A nanobody against AaceriAAR054Cp

The starting design was a 116-residue nanobody, modelled with all three CDRs against a mostly helical face of AaceriAAR054Cp from Eremothecium. Every structure and every effect on binding described here was computed, not measured.

Target sequence: MATSDSNADHLKSKGNEFYSKGDYETAVVYYKNASLADASNPVHLANMSMALLKLERWQDALSACNKALAIMEQESMSDNKVLQKVQWRKNMAQERLAGTEKDTSSISQNVRARYRDILIEEVDDLPEELQ

Starting design: QVQLVESGGGLVRTGGSLRLSCAASGSTDSIDAAKWYRQAPGLQREWIATIYIGGIREYASSVEGRFTGSRENEETVYLYLNNLEPEDTAVYYCEVQYLRTFKRYWGQGTQVTVSS

A model of the two together, with the target as the first chain:
């Protein structure tokens, strides 16, 4: 029988593969399933949050970040690098949600769209340590 | 409260087939993962299948090719047992998991008995 950790590693690897191809919808599915297979590991939800940001699914990304933070607190994790990445992604999602709600003009929406594109392209791809 | 009911067990002859059902009630959330286990008398509980989101499924080598998991809807999953052998005799349990709450629920099991 494969262990839960072994299944989660396979699912994470598949998620990383699709993420690298730009298929962020499929990556989200694999990262979510990896989290179900390995519920005490916040990395899977952290990876999922990055894919959700690429899809501009801000509320979903915020939710994934909050769940990853809850796991880190519950497991008393001290990995500052993962924590910092999740916090940064959470802040980015919150900023996009707040800006979108406050700005409904077509001119402002065009400026927001350009800013959103720049922000997303400046977000690093998954580093190996998040695997 | 979430309540989980397994059903579909019974007595079948070698080579027979059954469909087990795992139905959750009392939740507004969809099942995120469903795991099937079995426990034969005097043995440890054995994982046999997981039905994940997005049509992704995993099986223990002991049942791969004979058992198929499927999702009926947001509240119900199935496990199809084909080409049953006496060694498949066990109580079959379903565990469902919800990602939103990190909660896992399981039922009392359903008996499968395979006769020669």
């Amino acid at each position: 029988m494969a262990t839960s950790d072994s299944n989660a590693d396979h699912l994470k690897s598949k998620g990383n593969e699709f993420y690298s191809k730009g298929d962020y919808e499929t990556a989200v599915v694999y990262y979510k399933n990896a989290s179900l297979a390995d519920a005490s590991n916040p990395v899977h939800l952290a990876n999922m949050s990055m894919a959700l940001l690429k899809l501009e699914r801000w509320q979903d990304a915020l939710s994934a970040c909050n769940k990853a933070l809850a796991i880190m607190e519950q497991e008393s994790m001290s990995d500052n690098k993962v924590l910092q990445k999740v916090q940064w992604r959470k802040n980015m999602a919150q900023e996009r949600l707040a800006g979108t709600e406050k700005d409904t003009s077509s001119i402002s929406q065009n400026v927001r769209a350009r800013y959103r594109d720049i922000l997303i392209e400046e977000v690093d791809d998954l580093p190996e340590e998040l695997q | 409260q979430v309540q989980l009911v397994e059903s579909g067990g019974g007595l079948v002859r070698t080579g027979g087939s059954l469909r087990l059902s795992c139905a959750a009630s009392g939740s507004t959330d969809s099942i995120d993962a469903a795991k099937w286990y079995r426990q034969a008398p005097g043995l440890q509980r054995e994982w046999i299948a997981t039905i994940y989101i997005g049509g992704i499924r995993e099986y223990a080598s002991s049942v791969e090719g004979r058992f198929t998991g499927s999702r009926e809807n947001e509240e119900t999953v199935y496990l199809y047992l084909n080409n049953l052998e006496p060694e498949d005799t066990a109580v079959y349990y379903c565990e469902v998991q919800y990602l939103r709450t990190f909660k896992r629920y399981w039922g009392q099991g359903t008996q499968v008995t395979v006769s020669s």

Numbering runs sequentially along each chain, not by an antibody scheme, and residues belong to the binder unless marked as the target's. Target L36 sat at the centre, surrounded by D32 and A33 of CDR1, I53 of CDR2, and Q97 and L99 of CDR3. On one side, Y52, I56 and E58 of CDR2 met a patch that included target N7, L11, Y30 and N33. On the other, F102 of CDR3 lay against target K67 and I71. Each variant was made from the best design so far, its parent.

Once I53->M and F102->Y were made together, the predicted interaction with the target was severely undermined. I53 had rested on target K32 and L36, with a backbone hydrogen bond to target N33, while F102 covered the CDR3 flank. The variant could not be placed reliably, so neither change could be singled out, and both were dropped.

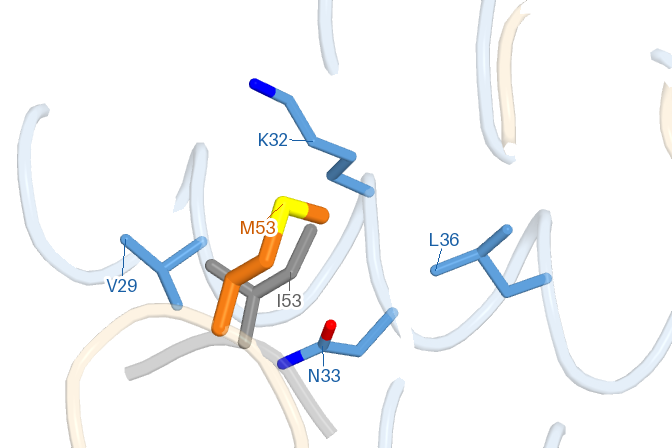
I53->M, with the old side chain in gray, the new one in orange, and target V29, K32, N33 and L36 in blue. Each close-up shows one of several predicted models, with close polar atoms joined by dashes; only those that persist from model to model count as bonds in the text.

Relative to the parent, Y52->L greatly weakened the modelled association. The tyrosine had lain across target L11, N33 and A37, and with leucine no convincing complex emerged. Since leucine is hydrophobic too, the missing ingredient was probably the reach and flat face of a ring. Y52 stayed.

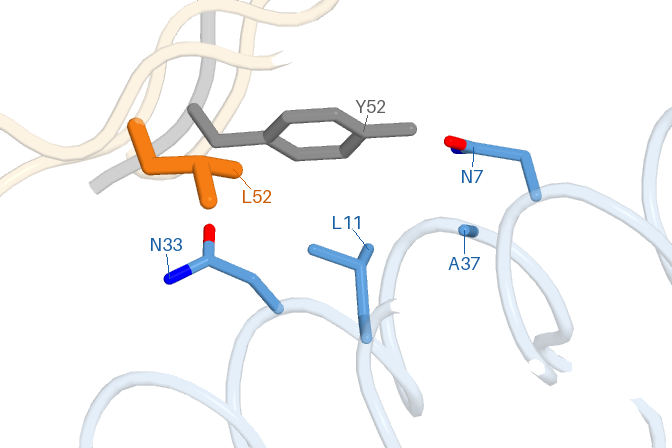
Y52->L beside target N7, L11, N33 and A37.

The effect of L99->F on predicted binding was strongly favorable. Leucine had touched target K32 and L36. Phenylalanine kept both, extended to target L45, M48 and K67, and made a backbone hydrogen bond to that lysine. Nearby, R100 gained its own backbone hydrogen bond to target K67, and F102 reached target L36. The larger ring seemed to fill a hydrophobic space between helices and seat CDR3 more fully. This variant became the parent.

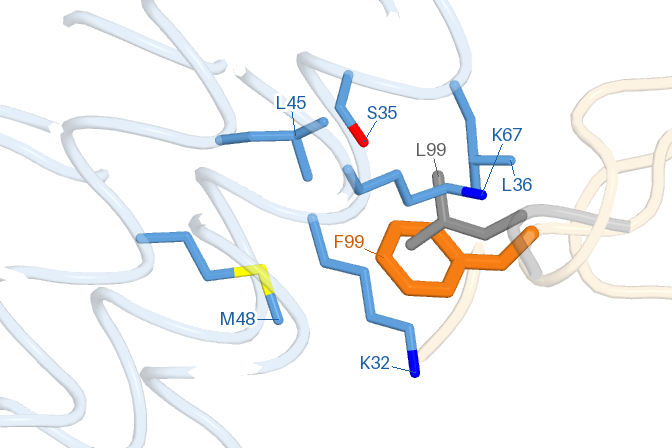
L99->F among target K32, S35, L36, L45, M48 and K67.

In the F99->H variant, computed recognition of the target was far poorer than in the parent, and no dependable binding mode remained. Histidine keeps a flat ring but is smaller and more polar, likely a poor match for target L36, L45 and M48. F99 was retained.

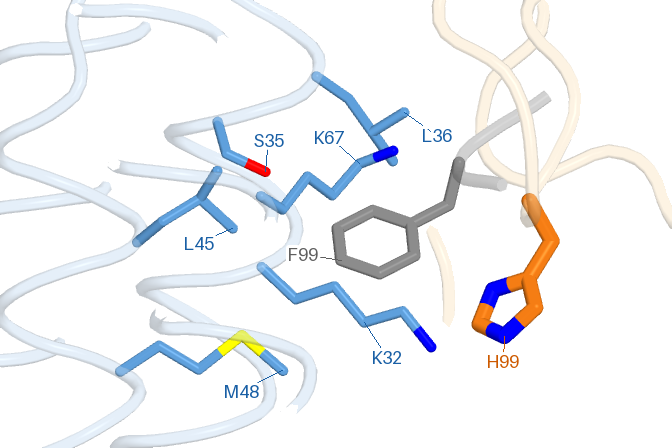
F99->H laid onto the parent's pose, near target K32, L36, L45, M48 and K67.

The variant with K35->N and Y52->L was expected to bind much less tightly than the parent, and was discarded. K35, in CDR1, had only grazed target S4, L36 and A37. There was no trustworthy complex to inspect, but Y52->L had already been damaging alone, so losing the ring may have been enough.

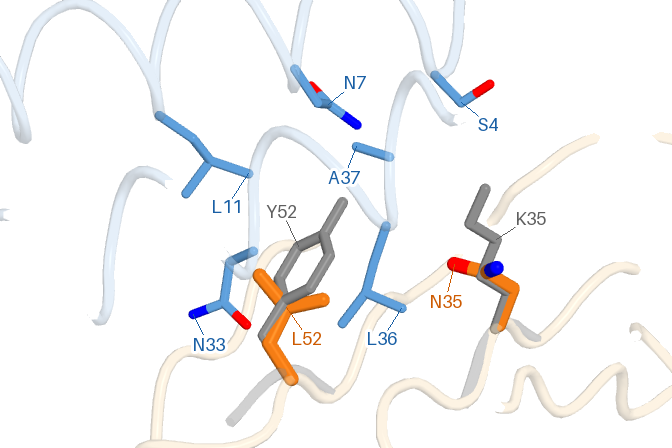
Y52->L and K35->N laid onto the parent's pose, with target S4, N7, L11, N33, L36 and A37.

With E58->R and F99->D in place, the modelled interaction was badly undermined. E58 had hydrogen bonded to target N7, and F99 had occupied the hydrophobic patch. The variant found no clear seat and was set aside. Burying a carboxylate among leucines is costly, which makes aspartate the natural suspect, although the charge reversal at 58 may have contributed.

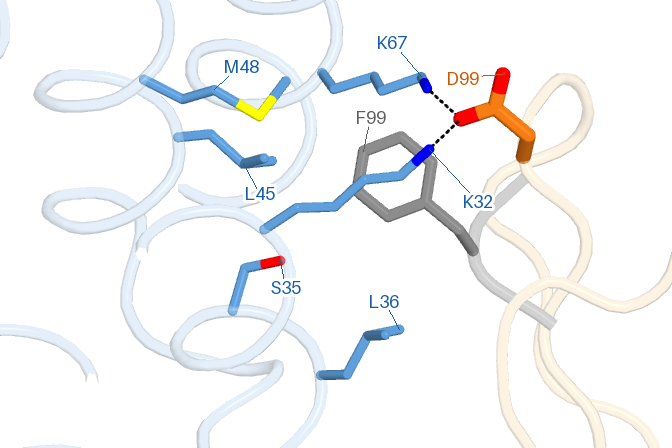
F99->D among target K32, L36, L45, M48 and K67.

Relative to the parent, Y52->F did not appreciably alter the predicted association. Phenylalanine met target L11, N33 and A37 just as tyrosine had, suggesting that the ring did the work and the hydroxyl added little here. The parent kept its tyrosine.

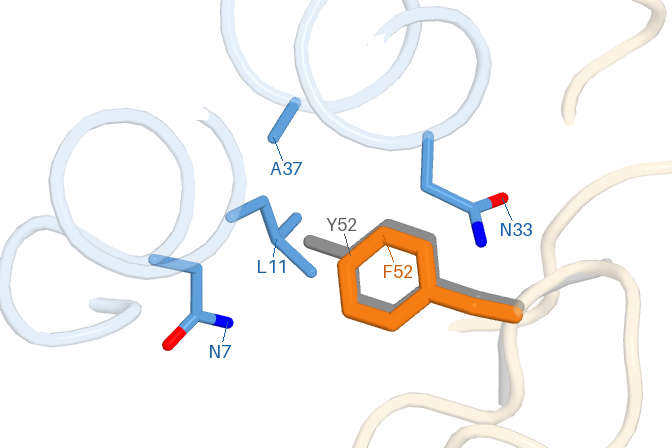
Y52->F beside target N7, L11, N33 and A37.

The computed effect of I56->W on binding was highly detrimental. Isoleucine had leaned on target Y30, whereas the tryptophan variant gave no reliable arrangement. The indole may have been too bulky for this edge of CDR2, and I56 stayed.

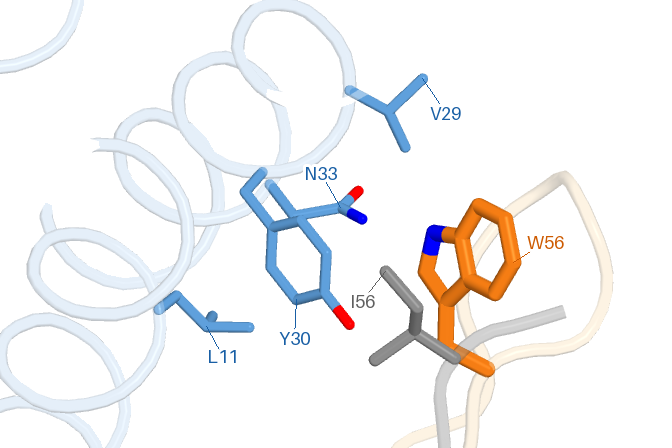
I56->W laid onto the parent's pose, near target L11, V29, Y30 and N33.

The variant with I53->M and E58->T was predicted to bind about as well as the parent. Methionine kept the contact with target K32 and the backbone hydrogen bond to target N33, but traded packing against target L36 for N33. Threonine hydrogen bonded to target N7 as glutamate had, so a negative charge at 58 appeared dispensable. Neither change was carried forward.

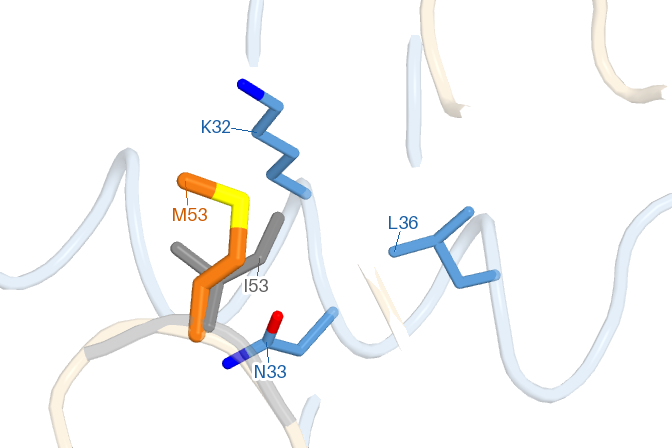
I53->M against target K32, N33 and L36.

Once A33->V and F102->Y were made, the predicted interaction was strengthened. Valine stayed against target L36. In the parent, F102 had touched target S35, L36, A39, L45, K67 and I71; tyrosine let go of target L45 and I71 but added a hydrogen bond to target S35. Elsewhere, I53 settled against target N33, and Q97 gained a hydrogen bond to the backbone of target L36. D32, Y52 and F99 lost contact with target L36, A37 and M48, respectively. The new hydroxyl offers a plausible explanation, but its effect was not separated from the valine's. Both changes entered the parent.

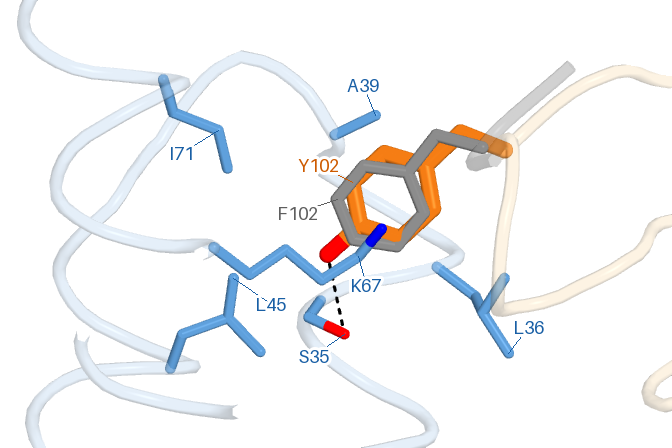
F102->Y among target S35, L36, A39, L45, K67 and I71.

Relative to this new parent, Y102->V sharply weakened the modelled association. Valine only brushed target A39 and K67, the hydrogen bond to target S35 disappeared, and I53 came off target L36. A short, branched side chain apparently could not span the surface that the ring had covered. Y102 was kept.

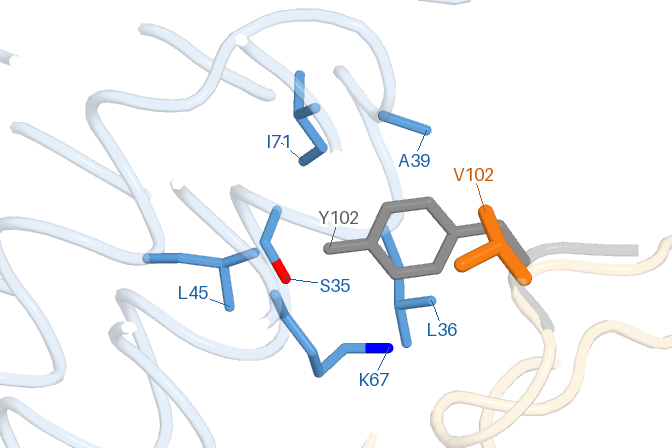
Y102->V with target S35, L36, A39, L45, K67 and I71.

The effect of Y52->F on predicted binding, now alongside V33 and Y102, was favorable. In this parent, tyrosine had hydrogen bonded to target N7 and touched target L11 and N33. Phenylalanine gave up the hydrogen bond, kept the packing and added target D5. K35 also formed a salt bridge with target D5, and framework W47 met target T3 and S4. Removing the hydroxyl may have let the target's N-terminal loop lie closer. A change that had been neutral in one background thus helped in another, and it was adopted.

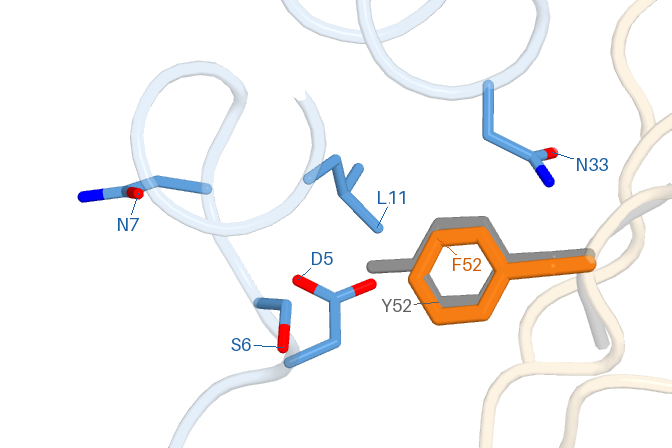
Y52->F beside target D5, S6, N7, L11 and N33.

In the F99->L variant, computed recognition was much poorer than in the parent. The nanobody shifted to a different pose, where leucine touched target A37 instead of the ring's partners, target K32, L36, L45 and K67. The gains made elsewhere evidently could not stand in for F99, which stayed.

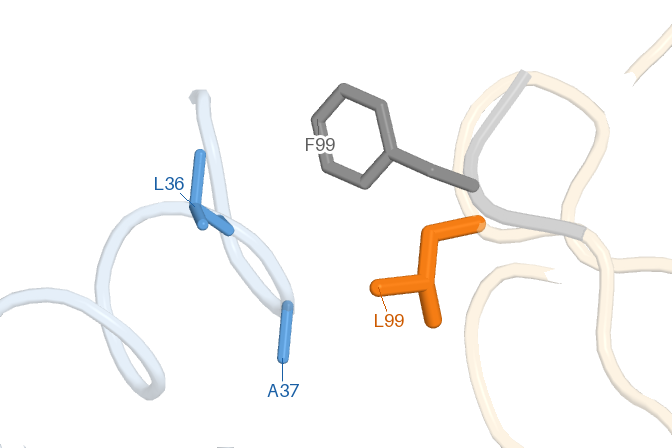
F99->L with the parent laid onto the new pose, near target L36 and A37.

The variant with Y98->F and Y102->V was expected to bind far less tightly than the parent. Y98, in CDR3, had scarcely reached target L36, whereas Y102 supplied broad packing and the bond to target S35. No credible complex was obtained, and the pair was dropped. Given its earlier result alone, Y102->V could account for the loss.

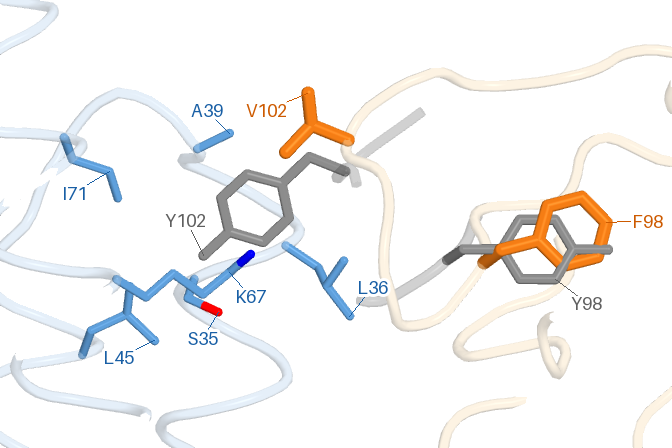
Y102->V and Y98->F laid onto the parent's pose, with target S35, L36, A39 and K67.

Once Q97->K and F99->M were made, the predicted interaction was severely undermined, leaving no well-defined pose. Lysine put a charge where glutamine had bonded to the backbone of target L36, and methionine replaced the rigid ring beside that leucine with a flexible chain. Either could have unseated CDR3, and neither was kept.

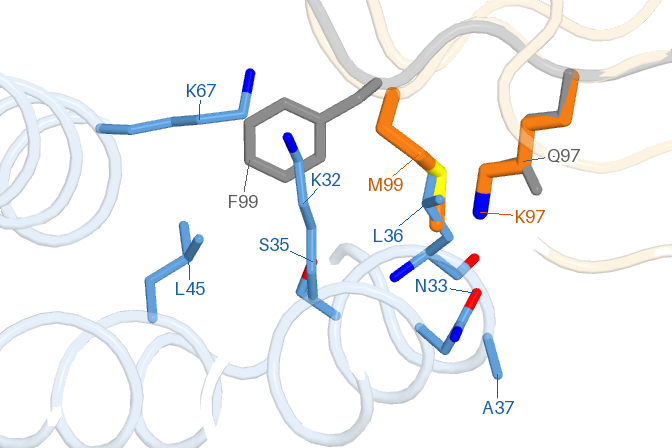
F99->M and Q97->K laid onto the parent's pose, near target K32, L36, L45 and K67.

Relative to the parent, V33->Y with Y102->N greatly weakened the computed association. V33 had by now been only lightly in touch with target N33 and L36. Tyrosine might have crowded that spot, while asparagine lacked the ring that had spanned target S35, L36, A39 and K67. Without a reliable model these remained guesses, and the parent stood.

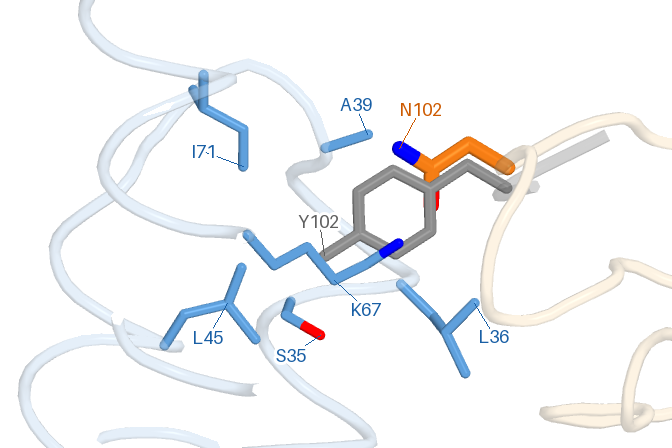
Y102->N laid onto the parent's pose, among target S35, L36, A39 and K67.

The joint effect of T50->I and G54->R, both in CDR2, on predicted binding was strongly detrimental. T50 had hydrogen bonded to target D5, which an isoleucine side chain cannot do. G54 had just skimmed target V29, and arginine there would add bulk and restrict the backbone. The variant could not be positioned with confidence, so the cause stayed unresolved, and both changes were discarded.

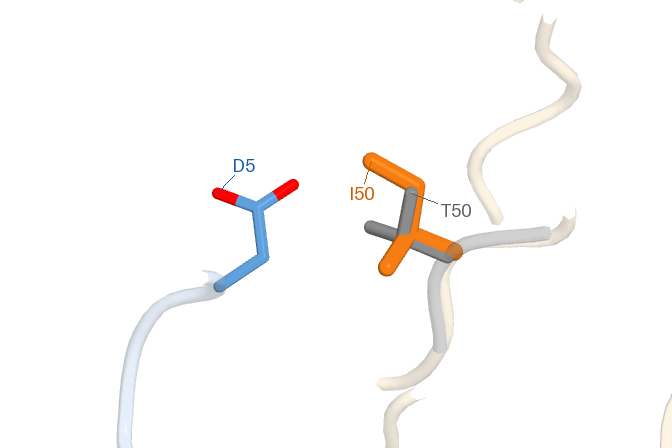
T50->I laid onto the parent's pose, beside target D5.

The Y98->F variant was predicted to bind about as well as the parent. Either ring made only glancing contact with target L36, so the hydroxyl seemed to matter little. This also pointed to valine at 102 as the problem when those changes were paired. The parent was retained.

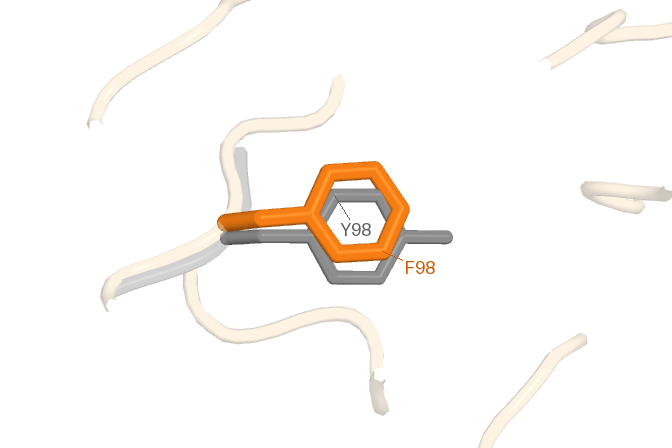
Y98->F, with no target residue close enough to be drawn.

The best design overall carried A33->V, Y52->F, L99->F and F102->Y. It was predicted to bind far better than the starting design, with a confidently modelled interface.

Final design: QVQLVESGGGLVRTGGSLRLSCAASGSTDSIDVAKWYRQAPGLQREWIATIFIGGIREYASSVEGRFTGSRENEETVYLYLNNLEPEDTAVYYCEVQYFRTYKRYWGQGTQVTVSS

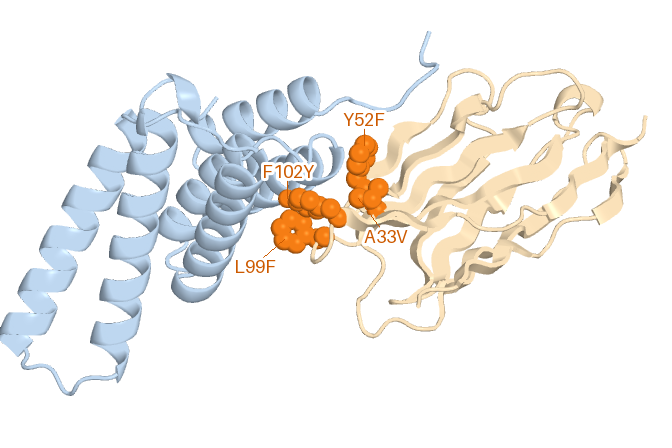
The whole final complex, with the target in pale blue, the binder in pale orange, and the side chains that differ from the start as orange spheres.

The predictions favor a binder that surrounds target L36 and places aromatic rings on either side. The clearest preference is phenylalanine at 99, reaching target K32, L36, L45 and K67; leucine and histidine each fared much worse. Position 102 favors a ring, with tyrosine able to bond to target S35, though its gain came together with valine at 33. Position 52 also favors a ring against target L11 and N33, with phenylalanine matching or beating tyrosine according to the background.

Around these, the favored design keeps aliphatic side chains at 53 and 56, glutamine at 97 for the backbone of target L36, and backbone hydrogen bonds from F99 and R100 to target K67. It holds the target's N-terminal loop through K35 and T50 at target D5, E58 at target S6, and framework W47 and S61 toward the tip, although no single change tested those positions. The predictions argue against smaller or more polar replacements for F99, aliphatic replacements for the rings at 52 and 102, and a side chain as bulky as tryptophan at 56.